Nanobody designs against the cobalamin biosynthesis protein CbiX

An arginine on a loop was the most distinctive residue of this site on CbiX, a cobalamin biosynthesis protein from an unclassified Streptomyces. Beside that loop ran strands bearing leucine, isoleucine and histidine side chains. All structures and binding effects described here are computed predictions, and none was measured in a laboratory.

Target sequence, possibly a single domain: MRLTLVAFASPDRAARPWLEPDYVADLLYGAARPEELVEHVSASCGPGHVIVGFHTRHAPTDTGVTAILTGLVERALSTRPELAAWSVPAKAL

Starting nanobody: QVQLQESGGGLVQAGGSLRLSCAASGSIPKIIVMGWYRQAPGKLRELVAAIIPDQPNKYADSVKGRFTISRDNAKNTVYLQMNSLKAEDTAVYYCNAIVRDDDYVWAYWGQGTQVTVSS

Co-folded model of the target and the binder:
Amino acid sequence: MRLTLVAFASPDRAARPWLEPDYVADLLYGAARPEELVEHVSASCGPGHVIVGFHTRHAPTDTGVTAILTGLVERALSTRPELAAWSVPAKAL
Amino acid sequence: QVQLQESGGGLVQAGGSLRLSCAASGSIPKIIVMGWYRQAPGKLRELVAAIIPDQPNKYADSVKGRFTISRDNAKNTVYLQMNSLKAEDTAVYYCNAIVRDDDYVWAYWGQGTQVTVSS
């Protein structure tokens, strides 16, 4: 399996909101599509940010996996009004 | 800003060991992830290992049990201990830091160090 990291963050520097790891994992599993080949999702949550570890069935030579998983994260965020301000930073990873 | 300097690469026979080091300088308190990537000729850069806050260290399946990532906070240095090296481990190894800076998460990279495993 291939390991890919995707980060997302809140712009709220004052509150620096913390998400629960299980909440994030459940949200991402619920948004995942079969063709995205997700086997396992782990979340490291901190003040105003989350680092997601994806284990996928992609080959080492497969292209665009980070972009696919970024799309998954963005799709998941869009389903939750409380996460509307959170985004995948363009310069992460 | 963060600057990363790798060292410890070289030529080694299969079954051998190497230890890579990556010294970080600059905005160290803002670093949230340290990791190692590698790129072999004709292949994409792949994540090898990462130290993530409040999580067990993460490893690619191809290196689990053979490679160990560690960090010395006093020296602001991350290490990759590589044991039982195989020809398929031949690659340029890059140190990576993920940094939180206000509204953004940034990735910083070292220049890379060559690891060559002869059979």
């Amino acid at each position: 399996m291939r390991l890919t990291l995707v980060a997302f963050a809140s712009p709220d520097r004052a509150a620096r909101p913390w998400l629960e790891p299980d909440y994030v994992a459940d949200l991402l599993y619920g948004a995942a599509r079969p063709e995205e080949l997700v086997e396992h999702v782990s979340a490291s949550c901190g003040p105003g940010h989350v680092i997601v570890g994806f284990h996928t069935r992609h080959a080492p030579t497969d292209t665009g996996v980070t972009a696919i998983l970024t799309g998954l994260v963005e799709r998941a965020l869009s389903t939750r009004p409380e996460l509307a301000a959170w985004s995948v930073p363009a310069k992460a990873l | 800003q963060v600057q990363l300097q790798e060292s410890g690469g070289g030529l080694v026979q299969a079954g051998g060991s190497l230890r890579l080091s990556c010294a970080a300088s600059g905005s160290i308190p803002k670093i949230i992830v340290m990791g190692w990537y590698r790129q072999a000729p004709g292949k994409l850069r792949e994540l090898v290992a990462a130290i993530i806050p409040d999580q067990p260290n993460k490893y690619a399946d191809s290196v689990k049990g053979r490679f160990t990532i560690s960090r010395d906070n006093a020296k602001n240095t991350v290490y990759l201990q590589m044991n039982s090296l195989k020809a398929e481990d031949t690659a340029v190894y890059y140190c990576n830091a993920i940094v939180r800076d206000d509204d953004y998460v940034w990735a910083y990279w070292g220049q890379g160090t060559q690891v060559t495993v002869s059979s």

Numbering runs sequentially along each chain, without an antibody scheme. Each design mutated the template, meaning the best binder up to that point.

Design 1 was I52P/D102E/A107G. In CDR2, Ile52 had packed on target Ile51. In CDR3, Asp102 had formed a salt bridge with target Arg13, while Ala107 bonded backbone to backbone with target Lys91 and lay against Ala92 and Leu93. With these mutations in the sequence, predicted affinity was far lower, and the template stayed. No reliable pose emerged. Proline and glycine both alter backbone behavior, but no single mutation could be blamed.

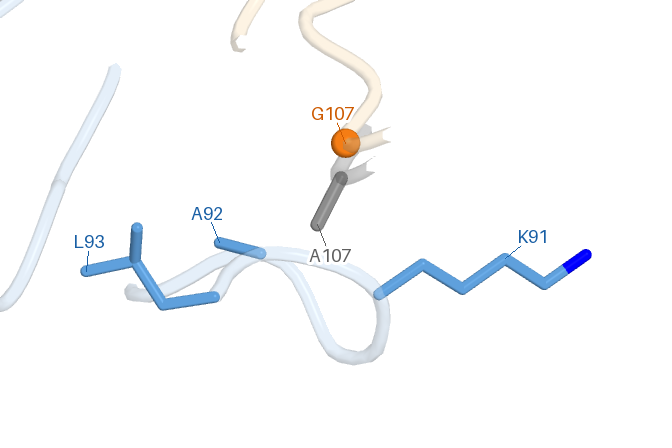
A107G overlaid on the earlier pose near target Lys91, Ala92 and Leu93, with the old side chain gray, the new one orange and target residues blue. Only one of the repeated predictions is pictured each time, with dashes for its possible hydrogen bonds; the description keeps to bonds found in a majority of the models.

Design 2 changed CDR3 with R100F/D103G/V105I. Arg100 had hydrogen-bonded to the backbone of target Ser10 and Gly48, close to the like charge of Arg16. Asp103 had touched target Pro11 and paired with Arg13, and Val105 had rested on target Pro89 and Ala92. The model gave greatly improved binding, and this became the template. Phe100 packed on target Gly48 and His49, Ile105 reached Ala7, Ala9 and Pro89, and Gly103 only grazed the loop. Binder Lys58 gained a hydrogen bond to target Ser42, while binder Trp106 left Lys91. Relief of charge repulsion and better nonpolar packing may both have contributed.

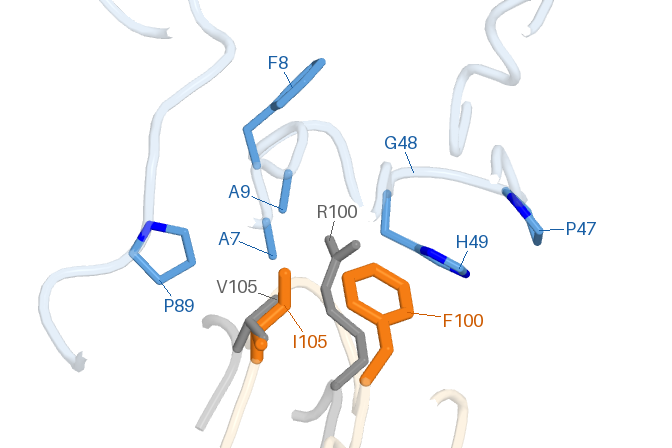
V105I and R100F among target Ala7, Ala9, Gly48, His49 and Pro89.

Design 3 was Y59K/I105H. Tyr59 in CDR2 had made a backbone hydrogen bond to target His55, and Ile105 had covered target Ala7, Ala9 and Pro89. Following these mutations, the complex was predicted to be far less stable, and both were dropped. No dependable pose was found. Polar histidine may have suited that nonpolar patch poorly, though its effect was not separable from the lysine's.

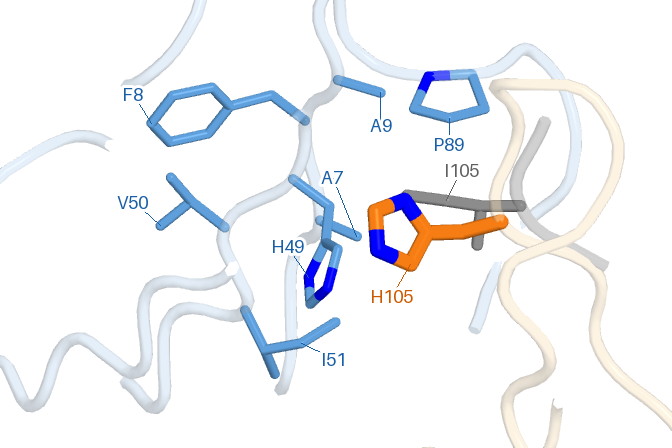
I105H overlaid on the earlier pose near target Ala7, Ala9 and Pro89.

Design 4 made I32M in CDR1, where Ile32 had packed on target His49 and Ile51. The mutation strongly disfavored modelled binding and was discarded. Methionine touched the same residues, so the contacts did not explain the drop. The compact, branched shape of isoleucine may have fitted better than a flexible chain.

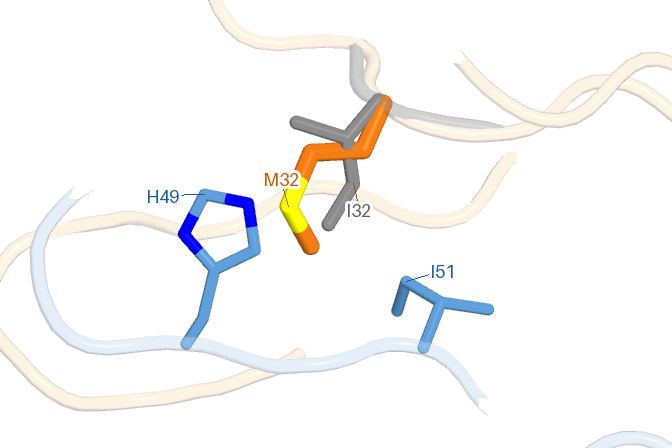
I32M beside target His49 and Ile51.

Design 5 tested Y59R, at the tyrosine whose backbone bonded to target His55. The variant was predicted to bind less tightly than the template, which was retained. Arginine preserved the bond, suggesting that the tyrosine side chain mattered in its own right, perhaps by supporting the local fold.

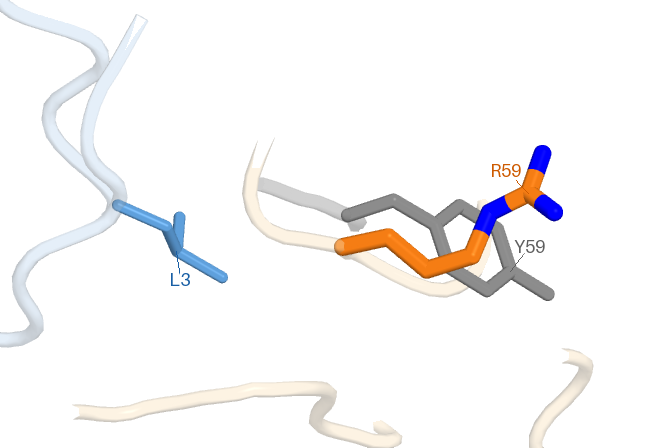
Y59R near target Leu3.

Design 6 combined P53R/K58L in CDR2. The Pro53 backbone had bonded to target Ser44, and Lys58 had packed on target Leu3 and hydrogen-bonded to Ser42. In the calculations, the pair appeared to compromise binding severely, and it was not kept. Arg53 retained the backbone bond, while Leu58 lay against Leu3 and Ser42 without a hydrogen bond. This design alone could not assign the cost.

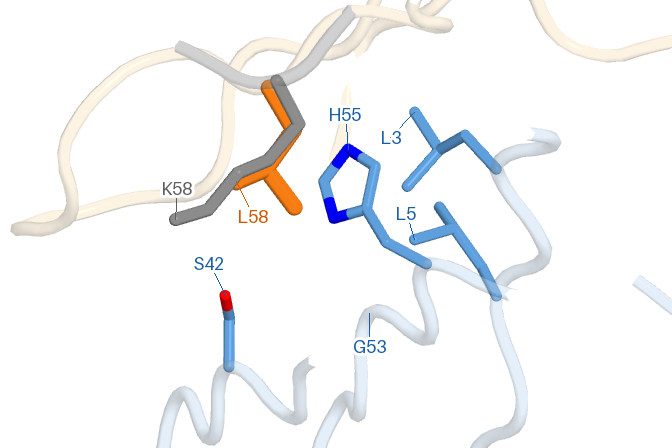
K58L among target Leu3, Leu5, Ser42 and His55.

Design 7 was D102G. Asp102 had held target Arg13 through packing, a backbone hydrogen bond and a salt bridge. Once glycine was in place, predicted affinity was lower, so the aspartate stayed. Gly102 only brushed Arg13. Losing the charge pair was the likely cause, possibly along with a looser CDR3.

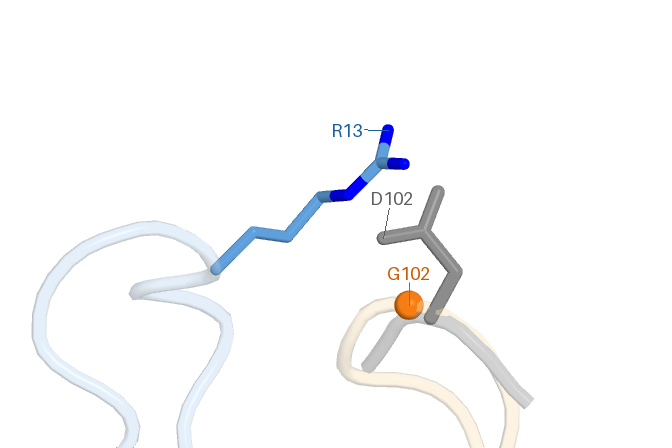
D102G next to target Arg13.

Design 8 was I52Y/Q55R/D102Y. Ile52 had touched target Ile51, Gln55 in CDR2 had packed on target Ala43 and bonded to its backbone, and Asp102 had paired with target Arg13. The model indicated impaired binding, and the template was unchanged. The nanobody adopted a different pose, with Tyr52 skimming target Leu93 and neither Arg55 nor Tyr102 in steady contact. These larger side chains, taken together, seemed incompatible with the earlier arrangement.

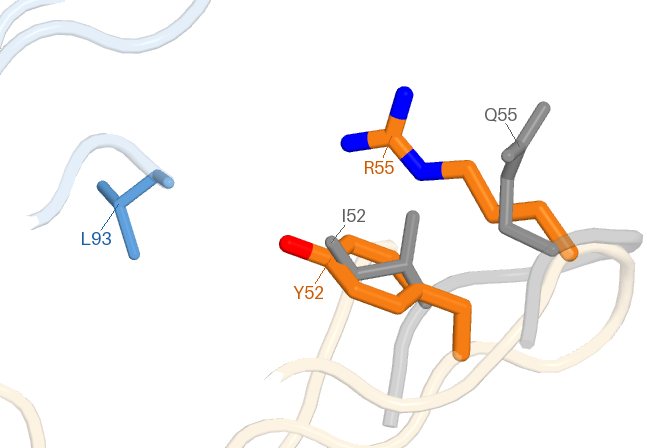
I52Y and Q55R with target Leu93, the old binder overlaid on the new pose.

Design 9 was P53R/Y104L. Pro53 had bonded through its backbone to target Ser44, and Tyr104 in CDR3 had hydrogen-bonded to target Arg13. The resulting complex was computed to be less stable and was set aside. Arg53 kept its bond and binder Ile52 gained target Leu5, but Leu104 had no lasting contact. Leucine lacks a polar group to offer Arg13, which may have accounted for part of the loss.

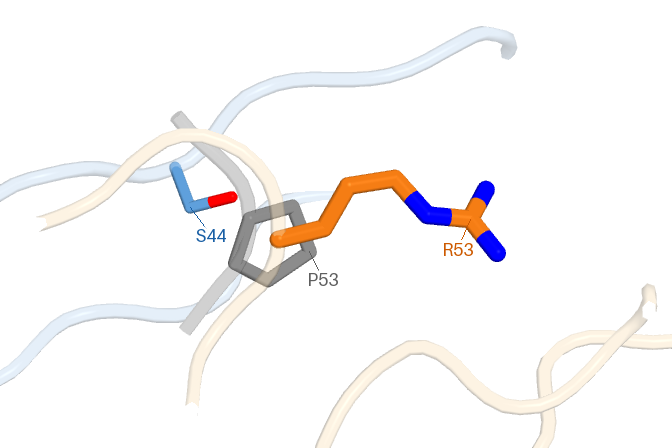
P53R beside target Ser44.

Design 10 introduced Y59E, again at the binder's backbone link to target His55. This mutation disfavored predicted binding and was not adopted. Glu59 lost the bond and made only glancing contact with target Leu3 and His55. Since both charges had now fared poorly, the missing ring seemed a likelier cause than the sign of the charge.

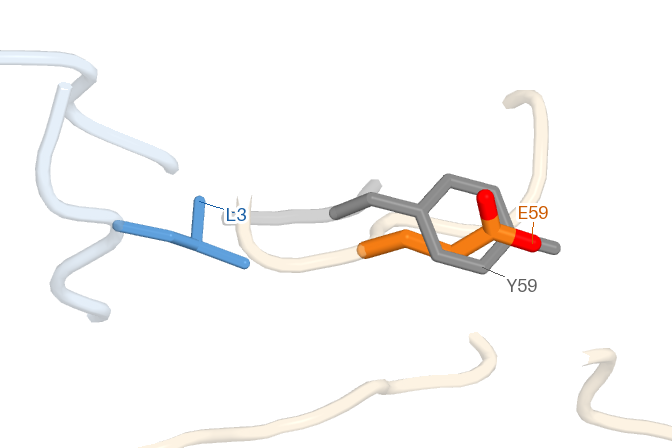
Y59E near target Leu3.

Design 11 was V99T/G103S in CDR3. Val99 had no steady target contact, and Gly103 had lightly touched target Ala9 and Ser10. The variant was predicted to bind more tightly and became the template. Ser103 hydrogen-bonded to the backbone of Ser10 and packed on Pro11, while Thr99 made no steady contact. A small hydroxyl plausibly suited the exposed loop backbone, though an indirect contribution from threonine could not be excluded.

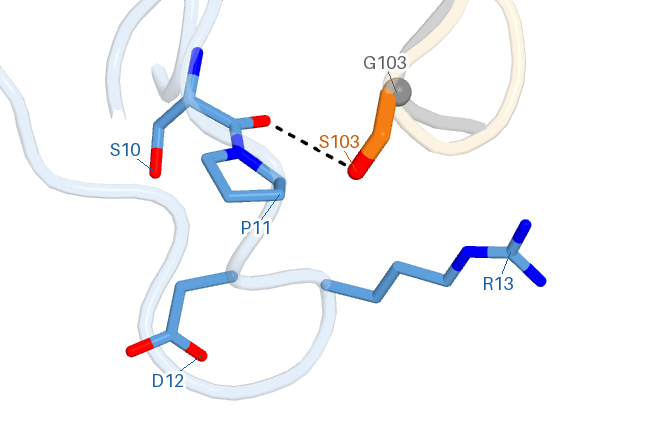
G103S against target Ser10, Pro11, Asp12 and Arg13.

Design 12 isolated P53R, at the proline bonded to target Ser44. By the calculations, it appeared to compromise binding, and proline was retained. The backbone bond survived and binder Gln55 added packing on Ser44, so the contacts offered no explanation. Proline may have held CDR2 in a useful shape, which would also fit designs 6 and 9.

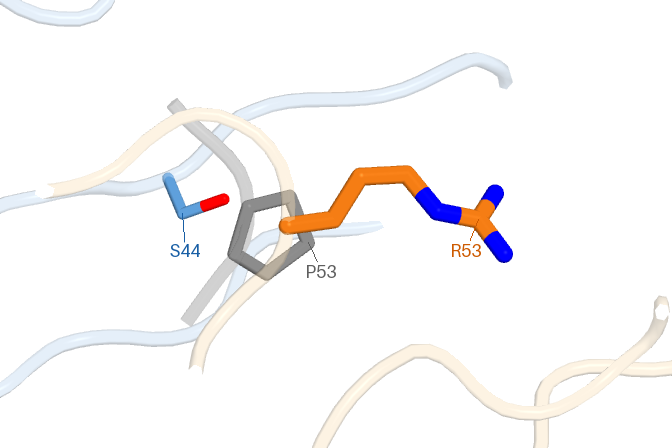
P53R next to target Ser44.

Design 13 was Q55G, at the glutamine that hydrogen-bonded to the backbone of target Ala43. With glycine there, predicted affinity was far lower, and the template stood. Position 55 lost steady contact, and the bonds from binder Pro53 to target Ser44 and binder Tyr104 to target Arg13 also disappeared. Binder Ile52 and Phe100 picked up target Ser44 and Ala9, respectively. The spread of changes suggested that glutamine helped seat the wider interface.

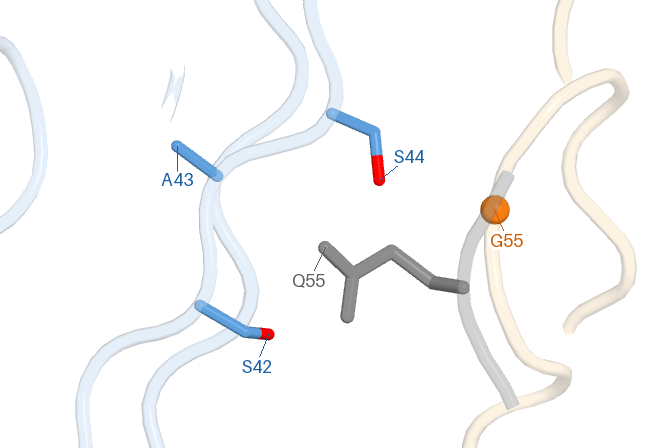
Q55G beside target Ser42, Ala43 and Ser44.

Design 14 tried Y59I, replacing the tyrosine bonded to target His55. The model showed impaired binding, and the mutation was dropped. Ile59 had no stable contact, and binder Asp61 lost its backbone-to-backbone bond with target Met1, although binder Ile52 and Gln55 gained packing on target Leu5 and Ser44, respectively. Hydrophobicity alone apparently could not replace tyrosine.

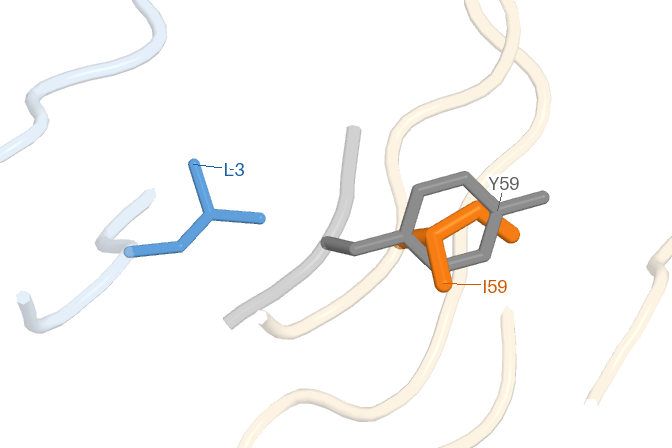
Y59I near target Leu3.

Design 15 made K58L by itself. Lys58 had lain on target Leu3 and hydrogen-bonded to Ser42. Following the mutation, the complex was predicted to be more stable, and it became the template. Leu58 packed on both residues. Binder Ile52 moved from target Ile51 to Ser44, which binder Gln55 also touched, and binder Ile105 lost target Phe8. A nonpolar side chain probably suited Leu3 better than a partly buried charge. The loss in design 6 therefore seemed to stem from P53R or the combination, although the templates differed.

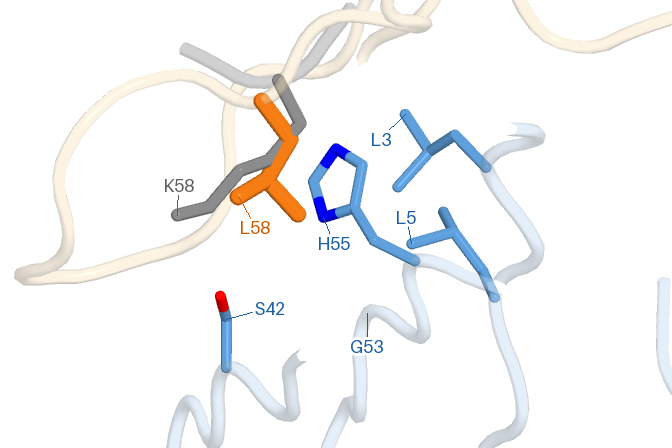
K58L with target Leu3, Leu5, Ser42 and His55.

Design 16 was I32F, at the isoleucine resting on target His49 and Ile51. The mutation disfavored computed binding and was not carried forward. Phenylalanine kept both partners, and binder Ile52 regained Ile51. As with methionine, the contacts did not account for the result, and shape seemed to matter more than added bulk.

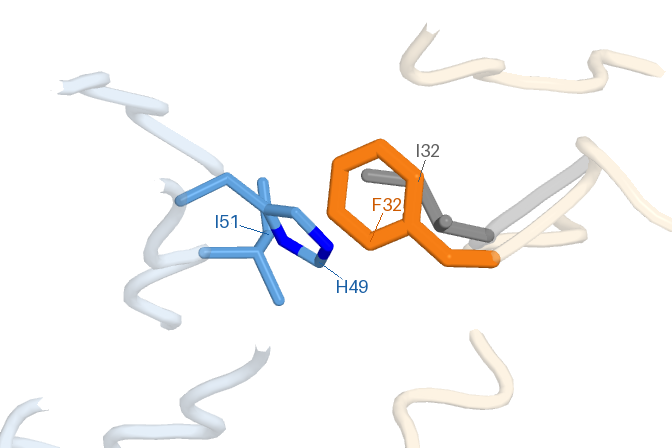
I32F against target His49 and Ile51.

Design 17 was Q55S/S103G/A107E. Gln55 had bonded to target Ala43 and packed on it and Ser44, Ser103 had engaged target Ser10 and Pro11, and Ala107 had just grazed target Leu93. The variant was predicted to bind less tightly, and the template remained. Glu107 packed on Leu93, but Ser55 and Gly103 kept only faint contacts, and binder Tyr104 lost its bond to target Arg13. The missing hydrogen bonds were a plausible cause, though no mutation was isolated.

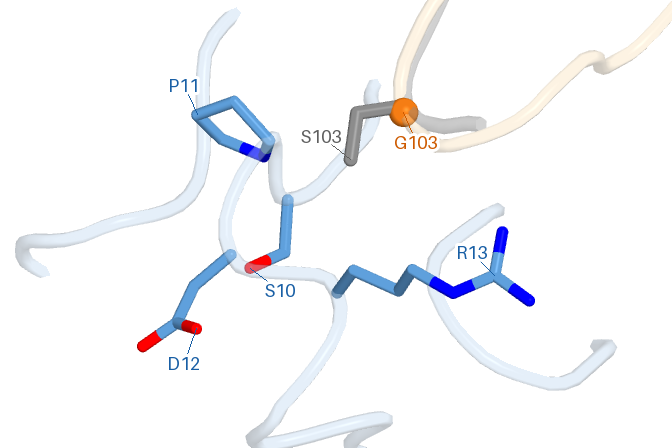
S103G near target Ser10, Pro11, Asp12 and Arg13.

The best overall was design 15, carrying K58L/V99T/R100F/D103S/V105I relative to the start. It was predicted to bind far better than the starting nanobody, with a confidently modelled interface.

Final sequence: QVQLQESGGGLVQAGGSLRLSCAASGSIPKIIVMGWYRQAPGKLRELVAAIIPDQPNLYADSVKGRFTISRDNAKNTVYLQMNSLKAEDTAVYYCNAITFDDSYIWAYWGQGTQVTVSS

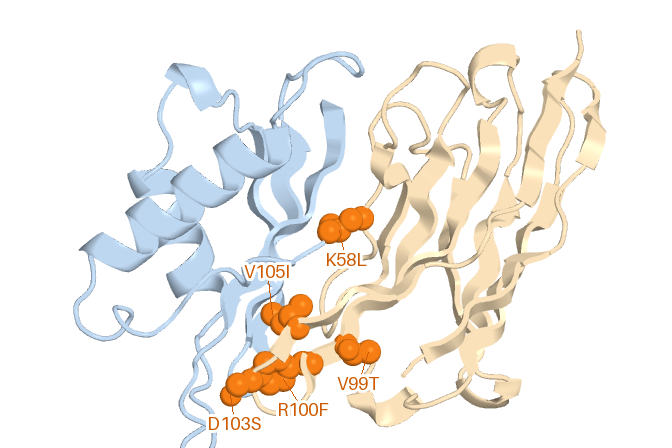
The final complex, with the target pale blue, the binder pale orange and side chains that differ from the start as orange spheres.

Along the target's loop, the predictions favored polar partners: Asp102 and Tyr104 for Arg13, and a small hydroxyl at binder position 103 for the Ser10 backbone. Along the strands they favored nonpolar ones: Leu58 on target Leu3, Ile32 on His49 and Ile51, Phe100 on Gly48 and His49, and Ile105 on Ala7, Ala9 and Pro89. Support for positions 100 and 103 to 105 came only from combined mutations. In CDR2, the predictions favored keeping Pro53, Gln55 and Tyr59, bonded to target Ser44, Ala43 and His55. Binder Val33, Leu44, Leu47, Asp61 and Ile98 also carried contacts but were never varied.

The predictions argued against glycine at binder positions 55 and 102, arginine at 53, methionine or phenylalanine at 32, and every tested replacement of Tyr59. They also gave reason to avoid a positive charge near target Arg16, and to be wary of substitutions that preserved a contact while changing the shape of the residue making it.